# A nanobody against a phasin domain-containing protein

The target was a phasin domain-containing protein from Hyphomicrobiales, possibly a single domain of it: MPTDITADLASIANQIIAQATTIGGETWSKIQKSAPLYIRGFSQNLLDIAAGVLANEITKADAKLYLLNARLLLVQGIANTAQIMLVQVQKFIDSVLNIVKGAINTSLKVAIL

The starting binder was a nanobody of 122 residues: QVQLQESGGGLVQAGGSLRLSCAASGRTSGILVSGWFRQAPGKEREFVAAVGWRGGITYNADSVKGRFTISRDNAKNTVSLQMNSLKPEDTAVYYCAAVFRTGGRYRFKIYWGQGTQVTVSS

In silico complex, binder last:
């Protein structure tokens, strides 16, 4: 059965972007032009990791490492493109993800965040 | 192929300190993330700390925040975990892990060390 990965990707990415927009502030105003591209890439990584866990292809410990790698790529990409401090982007992204993780885990059908 | 070798485990009294090291050998140029996990008997392997090899961003589990510090030495291909204020509940086998890019898109490989025992006594 084919899966509409594009619809799932848009749903995940839009939840993150909406929460980032709701938080807003100085960091969001600096990164909002560039962040959506990296958030879409991160969301694709989430879908891939979740699929791997659900298929028993990777362990939960493996998933944690893959997720940390994906989060680092997201933060590094945004910070480099927007030319602001990595730690500033890390704090902002972590705040966003902490708020939406329940909804995203539900959409993924596995708690990986 | 990459091999990870842990060192520095042992027996220590509560309140004491240990420093774990993880040396990477082989094809080390593709490392993206290195980290430490631990596993106590009868429990699942749990995350302790990780560091990115670019930019130096670190993540720590809440249970060790403020007590453990992860650091890296790119010249020696090592990652270290400084463990301070140790508690009996920190007793576990500690495993080094690293994420490597393997070529294919969306493909990464995880390498695990063999583990080093840390025992914290009262």
């Amino acid at each position: 059965m084919p899966t509409d990965i594009t619809a799932d990707l848009a749903s995940i990415a839009n939840q993150i972007i909406a929460q980032a927009t709701t938080i807003g502030g100085e960091t969001w105003s600096k990164i909002q032009k560039s962040a959506p591209l990296y958030i879409r890439g991160f969301s694709q990584n989430l879908l891939d990791i979740a699929a791997g866990v659900l298929a028993n292809e990777i362990t939960k410990a493996d998933a944690k490492l893959y997720l940390l790698n994906a989060r680092l790529l997201l933060v590094q990409g945004i910070a480099n493109t927007a030319q602001i401090m990595l730690v500033q982007v890390q704090k902002f992204i972590d705040s966003v993800l902490n708020i939406v993780k329940g909804a995203i885990n539900t959409s993924l059908k596995v708690a990986i965040l | 192929q990459v091999q990870l070798q842990e060192s520095g485990g042992g027996l220590v009294q509560a309140g004491g300190s240990l420093r774990l090291s993880c040396a990477a050998s082989g094809r080390t140029s593709g490392i993206l993330v290195s980290g430490w996990f631990r596993q106590a008997p009868g429990k699942e392997r749990e995350f302790v700390a990780a560091v990115g090899w670019r930019g130096g961003i670190t993540y720590n589990a809440d249970s060790v925040k403020g007590r453990f510090t992860i650091s890296r030495d790119n010249a020696k291909n090592t990652v270290s975990l400084q463990m301070n204020s140790l508690k009996p509940e920190d007793t576990a086998v500690y495993y080094c892990a690293a994420v490597f890019r393997t070529g294919g898109r969306y493909r990464f490989k995880i390498y695990w060390g063999q583990g080093t025992q840390v025992t914290v006594s009262s």

The site was largely helical. Target Leu65, Tyr66, Leu68, Leu72 and Leu86 offered hydrophobic surface, interspersed with polar residues such as Asp62, Asn69, Gln76 and Gln90. The nanobody met it with all three CDR loops and with framework residues Phe37, Phe47 and Trp112.

All structures, and all verdicts on whether binding rose, fell or held, came from computation rather than experiment. Each candidate was made by mutating the best nanobody so far, the working design, and was compared with it. Residues are numbered sequentially along each chain, not by an antibody scheme.

## Ala98Met

Ala98Met was predicted to strengthen binding, and the candidate became the working design. Neither side chain at this CDR3 position made lasting contact with the target, and the backbone hydrogen bond from binder Phe108 to target Tyr66 disappeared. The contacts did not explain the gain, although methionine may have helped support the loop.

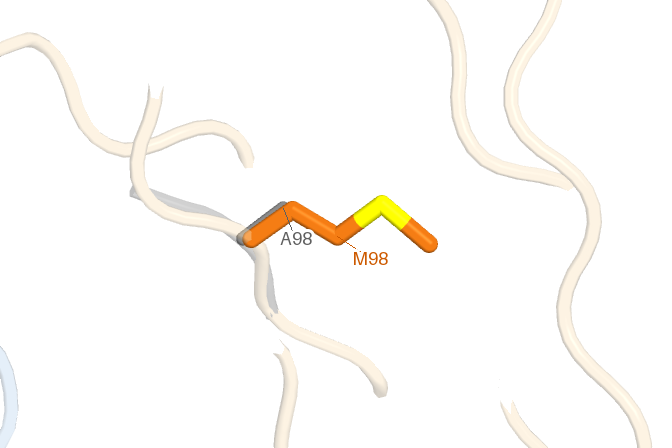
Ala98Met, with no target residue near enough to draw; in the close-ups, old side chains are gray, new ones orange and target residues blue. The close-ups each come from a single predicted structure, whose polar contacts are dashed; only those that persist from model to model count as bonds in the text.

## Tyr59Asp, Tyr106Ser and Phe108Gln

With Tyr59Asp, Tyr106Ser and Phe108Gln, predicted binding was reduced. In CDR2, Tyr59 had rested against target Leu68, Arg71 and Gln90, whereas aspartate offered only a salt bridge to Arg71. In CDR3, Ser106 gave up contact with target Asn45, and Gln108 exchanged packing against Tyr66 for a hydrogen bond to Asn69. The new polar interactions, which must compete with water, apparently did not repay the loss of aromatic surface.

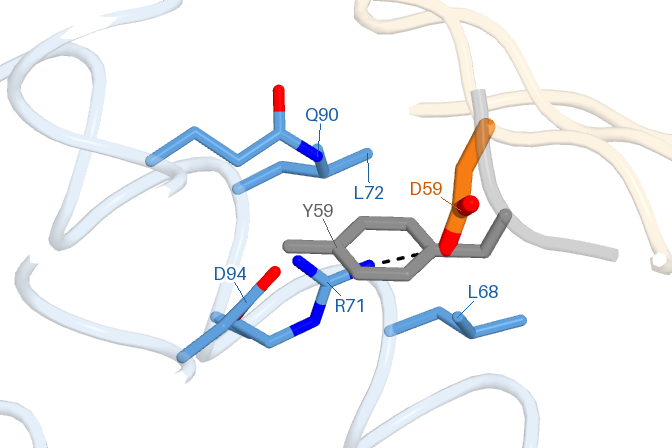
Tyr59Asp beside target Leu68, Arg71, Leu72, Gln90 and Asp94.

## Val33Ile, Ile57Tyr and Tyr106Ser

Val33Ile, Ile57Tyr and Tyr106Ser left predicted binding essentially unchanged, and the working design stayed. In CDR1, Ile33 kept target Asn69 and traded Leu72 for Leu68. In CDR2, Tyr57 kept target Leu72 and Leu86 and traded Gln90 for Gln76. Ser106 only grazed target Asn45, which the tyrosine had pressed against. Packing seemed mostly to have been redistributed.

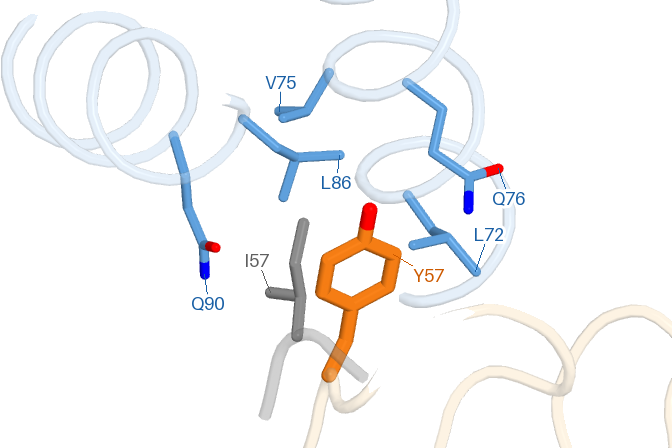
Ile57Tyr among target Leu72, Val75, Gln76, Leu86 and Gln90.

## Gly52Pro, Gly55Ile and Val99Asn

The combination of Gly52Pro, Gly55Ile and Val99Asn was predicted to bind far worse. Replacing the CDR2 glycines added contact, with Pro52 against target Leu72 and Ile55 against Leu72, Gln76 and Leu86. However, binder Val33 and Ile57 lost Leu72, and the backbone of binder Arg54 lost its hydrogen bond to target Gln76. In CDR3, polar Asn99 merely brushed target Leu65, which valine had covered. Both a distorted CDR2 and a poorer partner for that leucine were plausible causes.

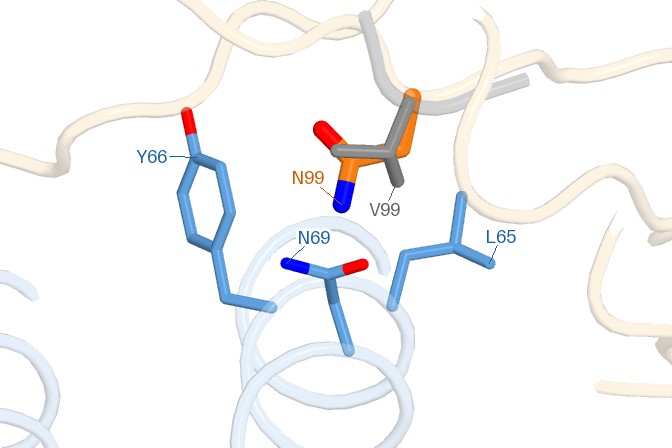
Val99Asn near target Leu65, Tyr66 and Asn69.

## Leu32Phe, Thr58Val and Phe108Leu

Leu32Phe, Thr58Val and Phe108Leu were expected to reduce affinity. Leu108 stayed against target Tyr66, added a backbone hydrogen bond to it and reached Asn69. But Phe32 in CDR1 lay more loosely against Asn69 than leucine had, and CDR2 lost its backbone hydrogen bonds from position 58 to target Gln90 and from Arg54 to target Gln76. Those losses may have outweighed the gain in CDR3.

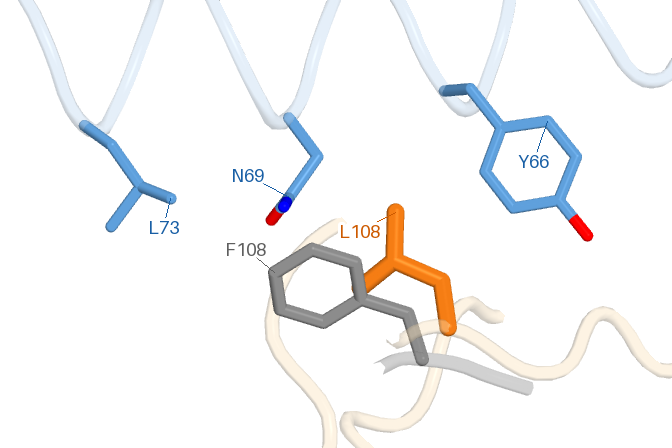
Phe108Leu with target Tyr66, Asn69 and Leu73.

## Leu32Gly, Phe108Gly and Lys109His

Predicted binding was improved by Leu32Gly, Phe108Gly and Lys109His, and all three were carried forward. The glycines surrendered side-chain packing against target Asn69 and Tyr66, respectively. In return, the backbone of Gly108 hydrogen-bonded to Tyr66, that of binder Val33 bonded to Asn69, and binder Trp53 settled against target Leu72 and Leu73. His109 lightly touched Tyr66, where lysine had made no regular contact, while binder Arg54 lost its bond to target Gln76.

Removing bulk may have let the loops seat more closely, although no single mutation could be credited.

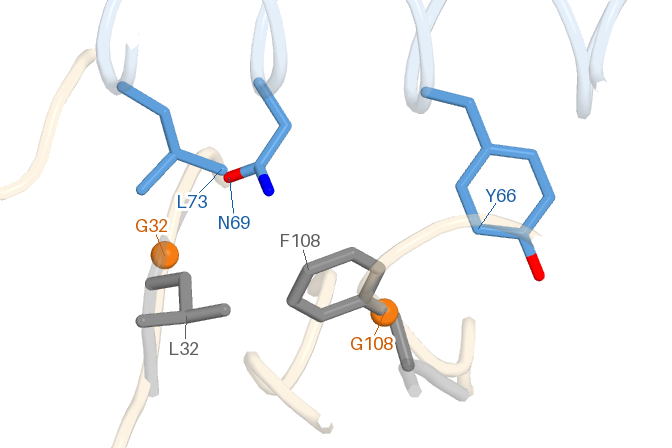
Phe108Gly and Leu32Gly with target Tyr66, Asn69 and Leu73.

## Ser29Phe

Ser29Phe left predicted binding about the same and was not kept. Neither residue at this CDR1 position engaged the target. Elsewhere, binder Ala97 gained contact with target Leu65, and binder Trp53 lost a hydrogen bond to target Gln76. The added ring evidently found no partner.

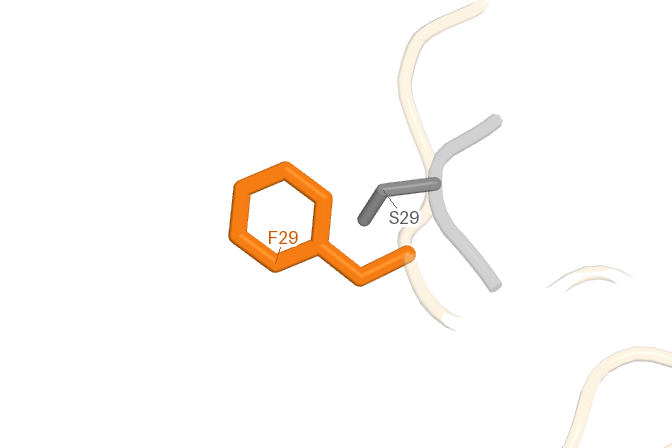
Ser29Phe, with no target residue close enough to appear.

## Val33Ile, Ala97Arg and Gly108Ser

Val33Ile, Ala97Arg and Gly108Ser were predicted to diminish binding sharply. The complex could not be modelled reliably, so the new contacts were unknown. Previously, Val33 had lain against target Leu68, Asn69 and Leu72, Ala97 had skimmed Leu65, and Gly108 had bonded to Tyr66. Since Ile33 had appeared in a neutral candidate, a long, charged arginine beside target Leu65 was a reasonable suspect, though it was never tested alone.

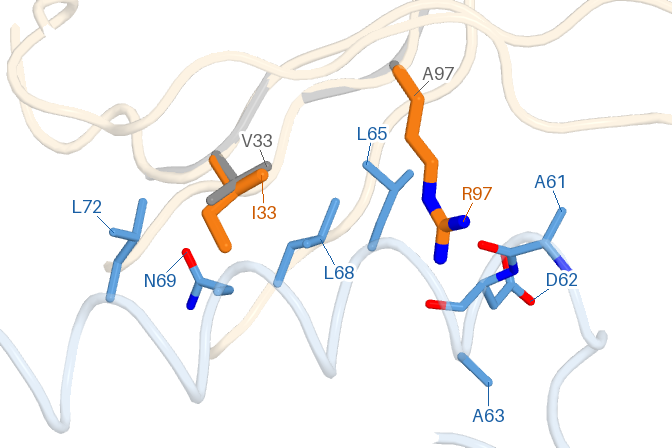
Val33Ile and Ala97Arg laid onto the earlier design's pose, near target Asp62, Leu65, Leu68, Asn69 and Leu72.

## Gly52Leu, Arg101Tyr and Tyr106Glu

A candidate carrying Gly52Leu, Arg101Tyr and Tyr106Glu was predicted to bind much worse. In the working design, Tyr106 had by now spread across target Asp48, Ile49, Gly52, Ile58 and Tyr66, with a hydrogen bond to Glu57. Glutamate kept none of this, perhaps because it lacked a ring and was repelled by the target's carboxylates.

Leu52 gained contact with target Leu72, Leu73 and Gln76, and Tyr101 in CDR3 bonded to Asn69, which arginine had only brushed. Binder Val33, however, lost target Leu68 and Leu72. As with proline, filling position 52 coincided with lost packing nearby.

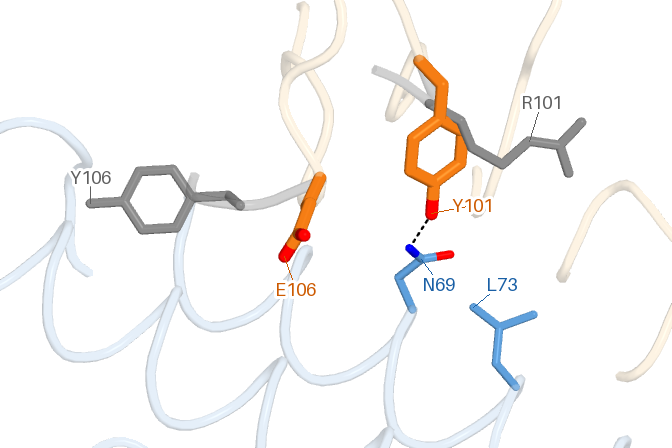
Tyr106Glu and Arg101Tyr with target Asn69 and Leu73, the old binder laid onto the new pose.

## Gly32Pro, Ile57Leu and Tyr106His

Gly32Pro, Ile57Leu and Tyr106His were expected to reduce affinity greatly. Leu57 preserved the contacts with target Leu72, Leu86 and Gln90. His106, in contrast, left the tyrosine's broad patch and only skimmed target Asn45 and Asp48, suggesting that a smaller, more polar ring was insufficient. Pro32 lost glycine's light contact with target Asn69, and neighboring Val33 lost its backbone bond to that residue, possibly because proline constrained the loop.

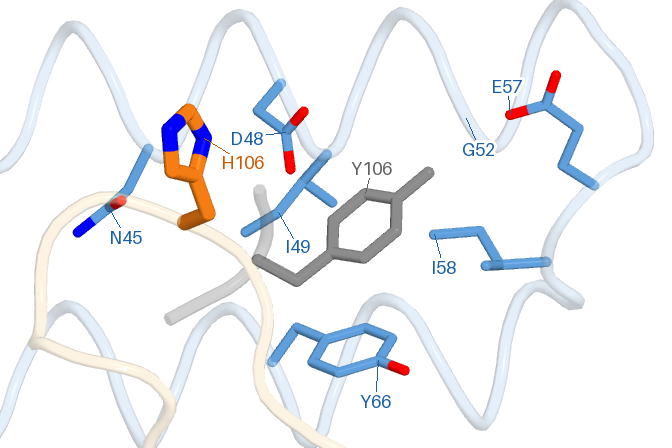
Tyr106His amid target Asn45, Asp48, Ile49, Gly52, Glu57, Ile58 and Tyr66.

## Val33Arg, Arg105Pro and Ile110Glu

Predicted binding fell steeply with Val33Arg, Arg105Pro and Ile110Glu. No dependable binding geometry emerged. Val33 had faced target Leu68 and Leu72, and Ile110 in CDR3 had lain against Asp62, Leu65 and Tyr66, so both mutations probably put charge into largely nonpolar surroundings. Proline also removed the side chain with which Arg105 had contacted target Asp48 and formed a salt bridge to Glu57.

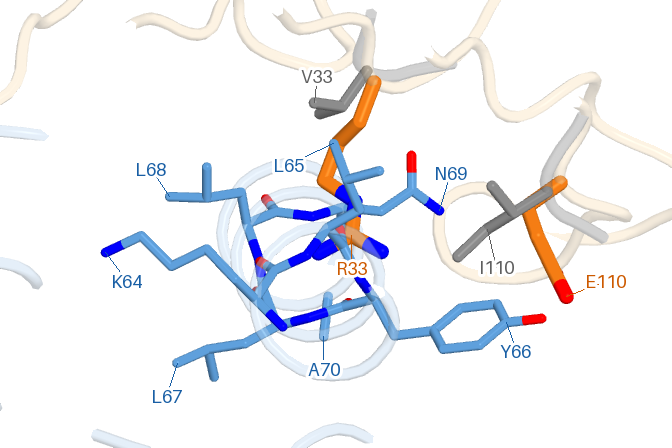
Val33Arg and Ile110Glu laid onto the earlier design's pose, beside target residues Lys64 to Ala70.

## Ile31Leu, Tyr59Phe and Val99Ile

Ile31Leu, Tyr59Phe and Val99Ile were predicted to boost binding, and this candidate became the working design. Position 31 in CDR1 remained out of contact, and Phe59 kept the ring against target Leu68. Ile99 retained target Leu65 and Asn69 and extended to Tyr66. The backbone hydrogen bond to Tyr66 passed from binder Gly108 to Ile110. Better filling by the slightly larger isoleucine was a plausible explanation, but its effect was not isolated.

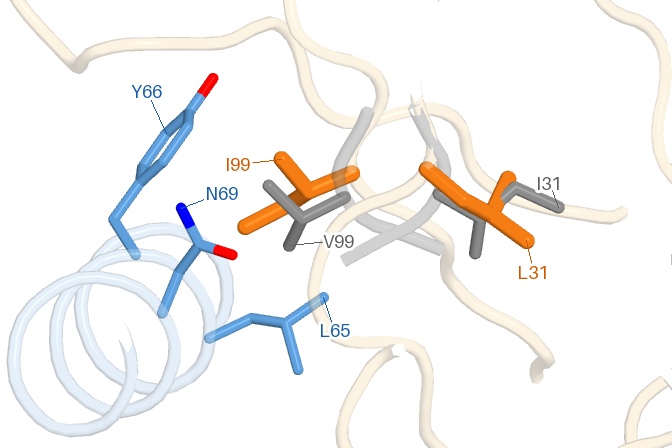
Val99Ile and Ile31Leu, shown with target Leu65, Tyr66 and Asn69.

## Trp53Ile, Arg105Tyr and Tyr106Met

Together, Trp53Ile, Arg105Tyr and Tyr106Met were predicted to weaken binding. Trp53 in CDR2 had covered target Leu72, Leu73 and Gln76 and hydrogen-bonded to the last, whereas isoleucine only just reached Leu72. Tyr105 and Met106 both disengaged from the target, forfeiting the salt bridge and hydrogen bond to its Glu57. Hydrophobicity alone seemed a poor substitute for side chains that combined packing with polar bonding.

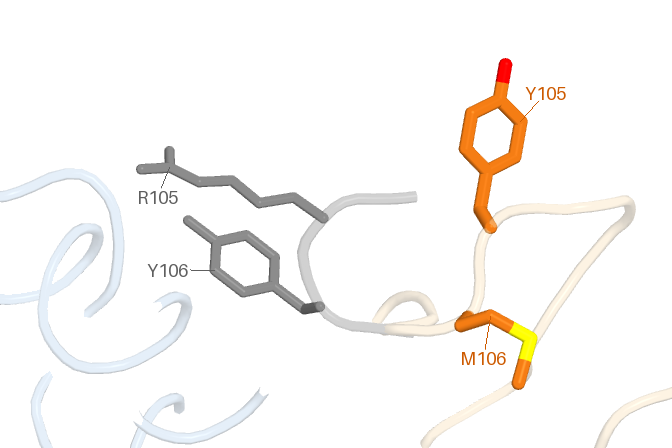
Tyr106Met and Arg105Tyr, the old binder laid onto the new pose, with no target residue near enough to draw.

## Val33Glu, Ile57Asn and Tyr106Ser

Val33Glu, Ile57Asn and Tyr106Ser were predicted to diminish binding severely. The model gave no trustworthy placement of the nanobody. Val33 had met target Leu65 and Leu68, Ile57 had met Leu72 and Leu86, and Tyr106 had met Ile49, Ile58 and Tyr66. Polar replacements presumably stripped hydrophobic support from all three loops at once.

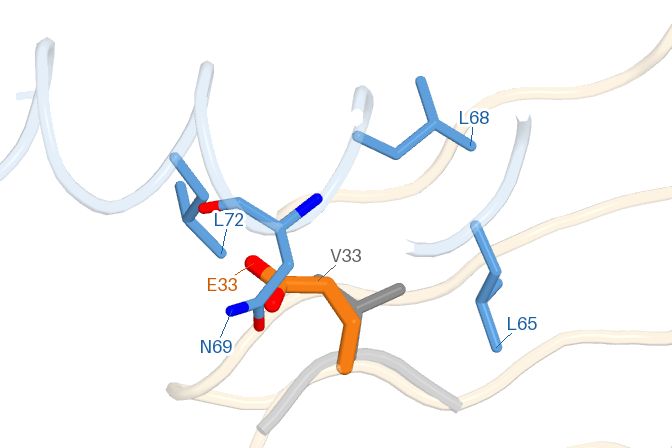
Val33Glu laid onto the earlier design's pose, near target Leu65, Leu68, Asn69 and Leu72.

## Tyr106Ser, His109Phe and Ile110Ser

The candidate with Tyr106Ser, His109Phe and Ile110Ser was predicted to bind worse. Ser106 replaced the tyrosine's extensive contacts with a hydrogen bond to target Asn45, and binder Arg105 lost its salt bridge to target Glu57. Ser110 bonded to target Asp62 and kept the backbone bond to Tyr66, but no longer covered Leu65 or Tyr66. Phe109, like histidine, only brushed Tyr66. Again, new hydrogen bonds appeared not to compensate for lost packing.

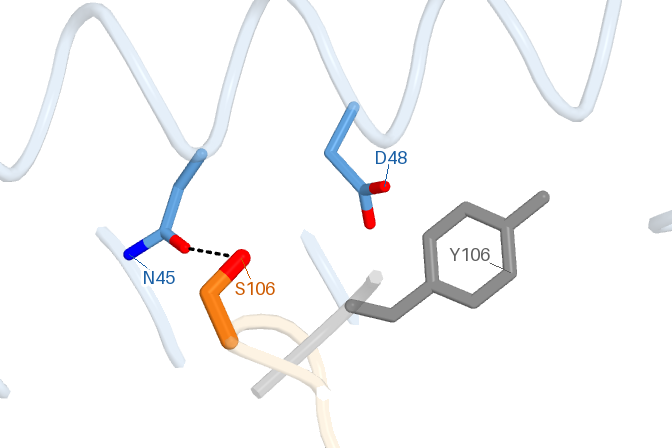
Tyr106Ser with target Asn45 and Asp48, the old binder laid onto the new pose.

## Ala50Ile, Phe59Leu and Tyr106Lys

With Ala50Ile, Phe59Leu and Tyr106Lys, predicted binding was greatly reduced. In CDR2, Ile50 pressed more fully against target Leu68 than alanine had, but Leu59 loosened from it and binder Val33 lost it. Lys106 left the tyrosine's patch and only grazed target Gln44 and Asn45. Although binder Arg107 gained a salt bridge to target Asp48, positive charge apparently could not stand in for the ring.

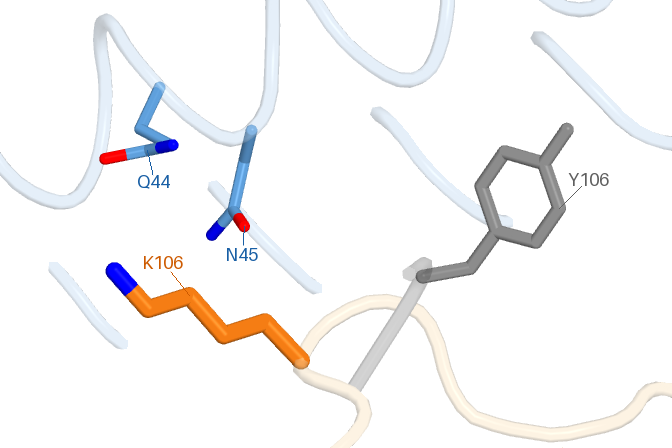
Tyr106Lys with target Gln44 and Asn45, the old binder laid onto the new pose.

## Ser34Arg, Ile57Val and Gly108His

Ser34Arg, Ile57Val and Gly108His were predicted to weaken binding markedly. Arg34 in CDR1 lost serine's slight contact with target Leu65, Val57 kept the same partners as isoleucine, and His108 gained packing and a backbone bond with target Tyr66. Elsewhere, binder Trp53 lost target Leu72 and Leu73, and binder Arg105 lost target Asp48. The local contacts explained little, but the added bulk may have shifted the loops.

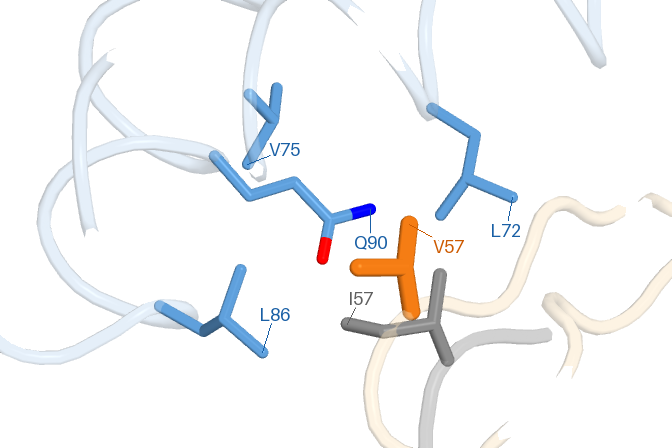
Ile57Val among target Leu72, Val75, Leu86 and Gln90.

## The final design

The best design overall combined Ile31Leu, Leu32Gly, Tyr59Phe, Ala98Met, Val99Ile, Phe108Gly and Lys109His. It was predicted to bind far better than the starting nanobody, and its interface was modelled with confidence.

Final sequence: QVQLQESGGGLVQAGGSLRLSCAASGRTSGLGVSGWFRQAPGKEREFVAAVGWRGGITFNADSVKGRFTISRDNAKNTVSLQMNSLKPEDTAVYYCAMIFRTGGRYRGHIYWGQGTQVTVSS

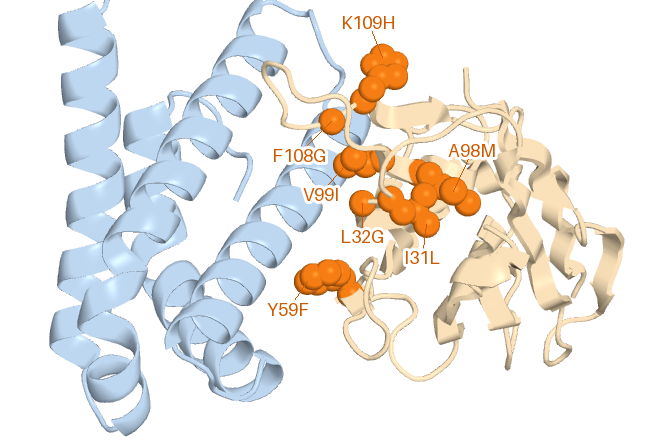
The final complex, with the target pale blue, the binder pale orange and the side chains that differ from the start as orange spheres.

## What this target wanted from a binder

The predictions favored nonpolar cover for target Leu65, Tyr66 and Leu68, supplied by binder Val33, Ile99 and Ile110 and the rings of Phe37, Phe47 and Phe59. Further along, they favored a large aromatic donor, binder Trp53, against target Leu72, Leu73 and Gln76, and a hydrophobic residue at binder position 57 against target Leu72 and Leu86.

Polar anchors accompanied this packing. The backbones of binder Val33 and Ile110 bonded to target Asn69 and Tyr66, and binder Trp112 bonded to target Asp62. Binder Arg105 and Tyr106 both engaged target Glu57, while binder Arg107 reached target Gly41 and Asn45. Tyrosine at 106 seemed dispensable while it met only Asn45, but once it occupied the broader patch, every candidate that replaced it had lower predicted affinity.

The predictions also favored glycine at binder positions 32, 52 and 108, and methionine at 98 despite its lack of direct contact. They disfavored charge at positions 33 and 110, charged bulk at 34 and 97, and trading broad packing for isolated polar bonds. Most of these preferences were inferred from mutations made in groups, so they were firmer as a pattern than at any single position.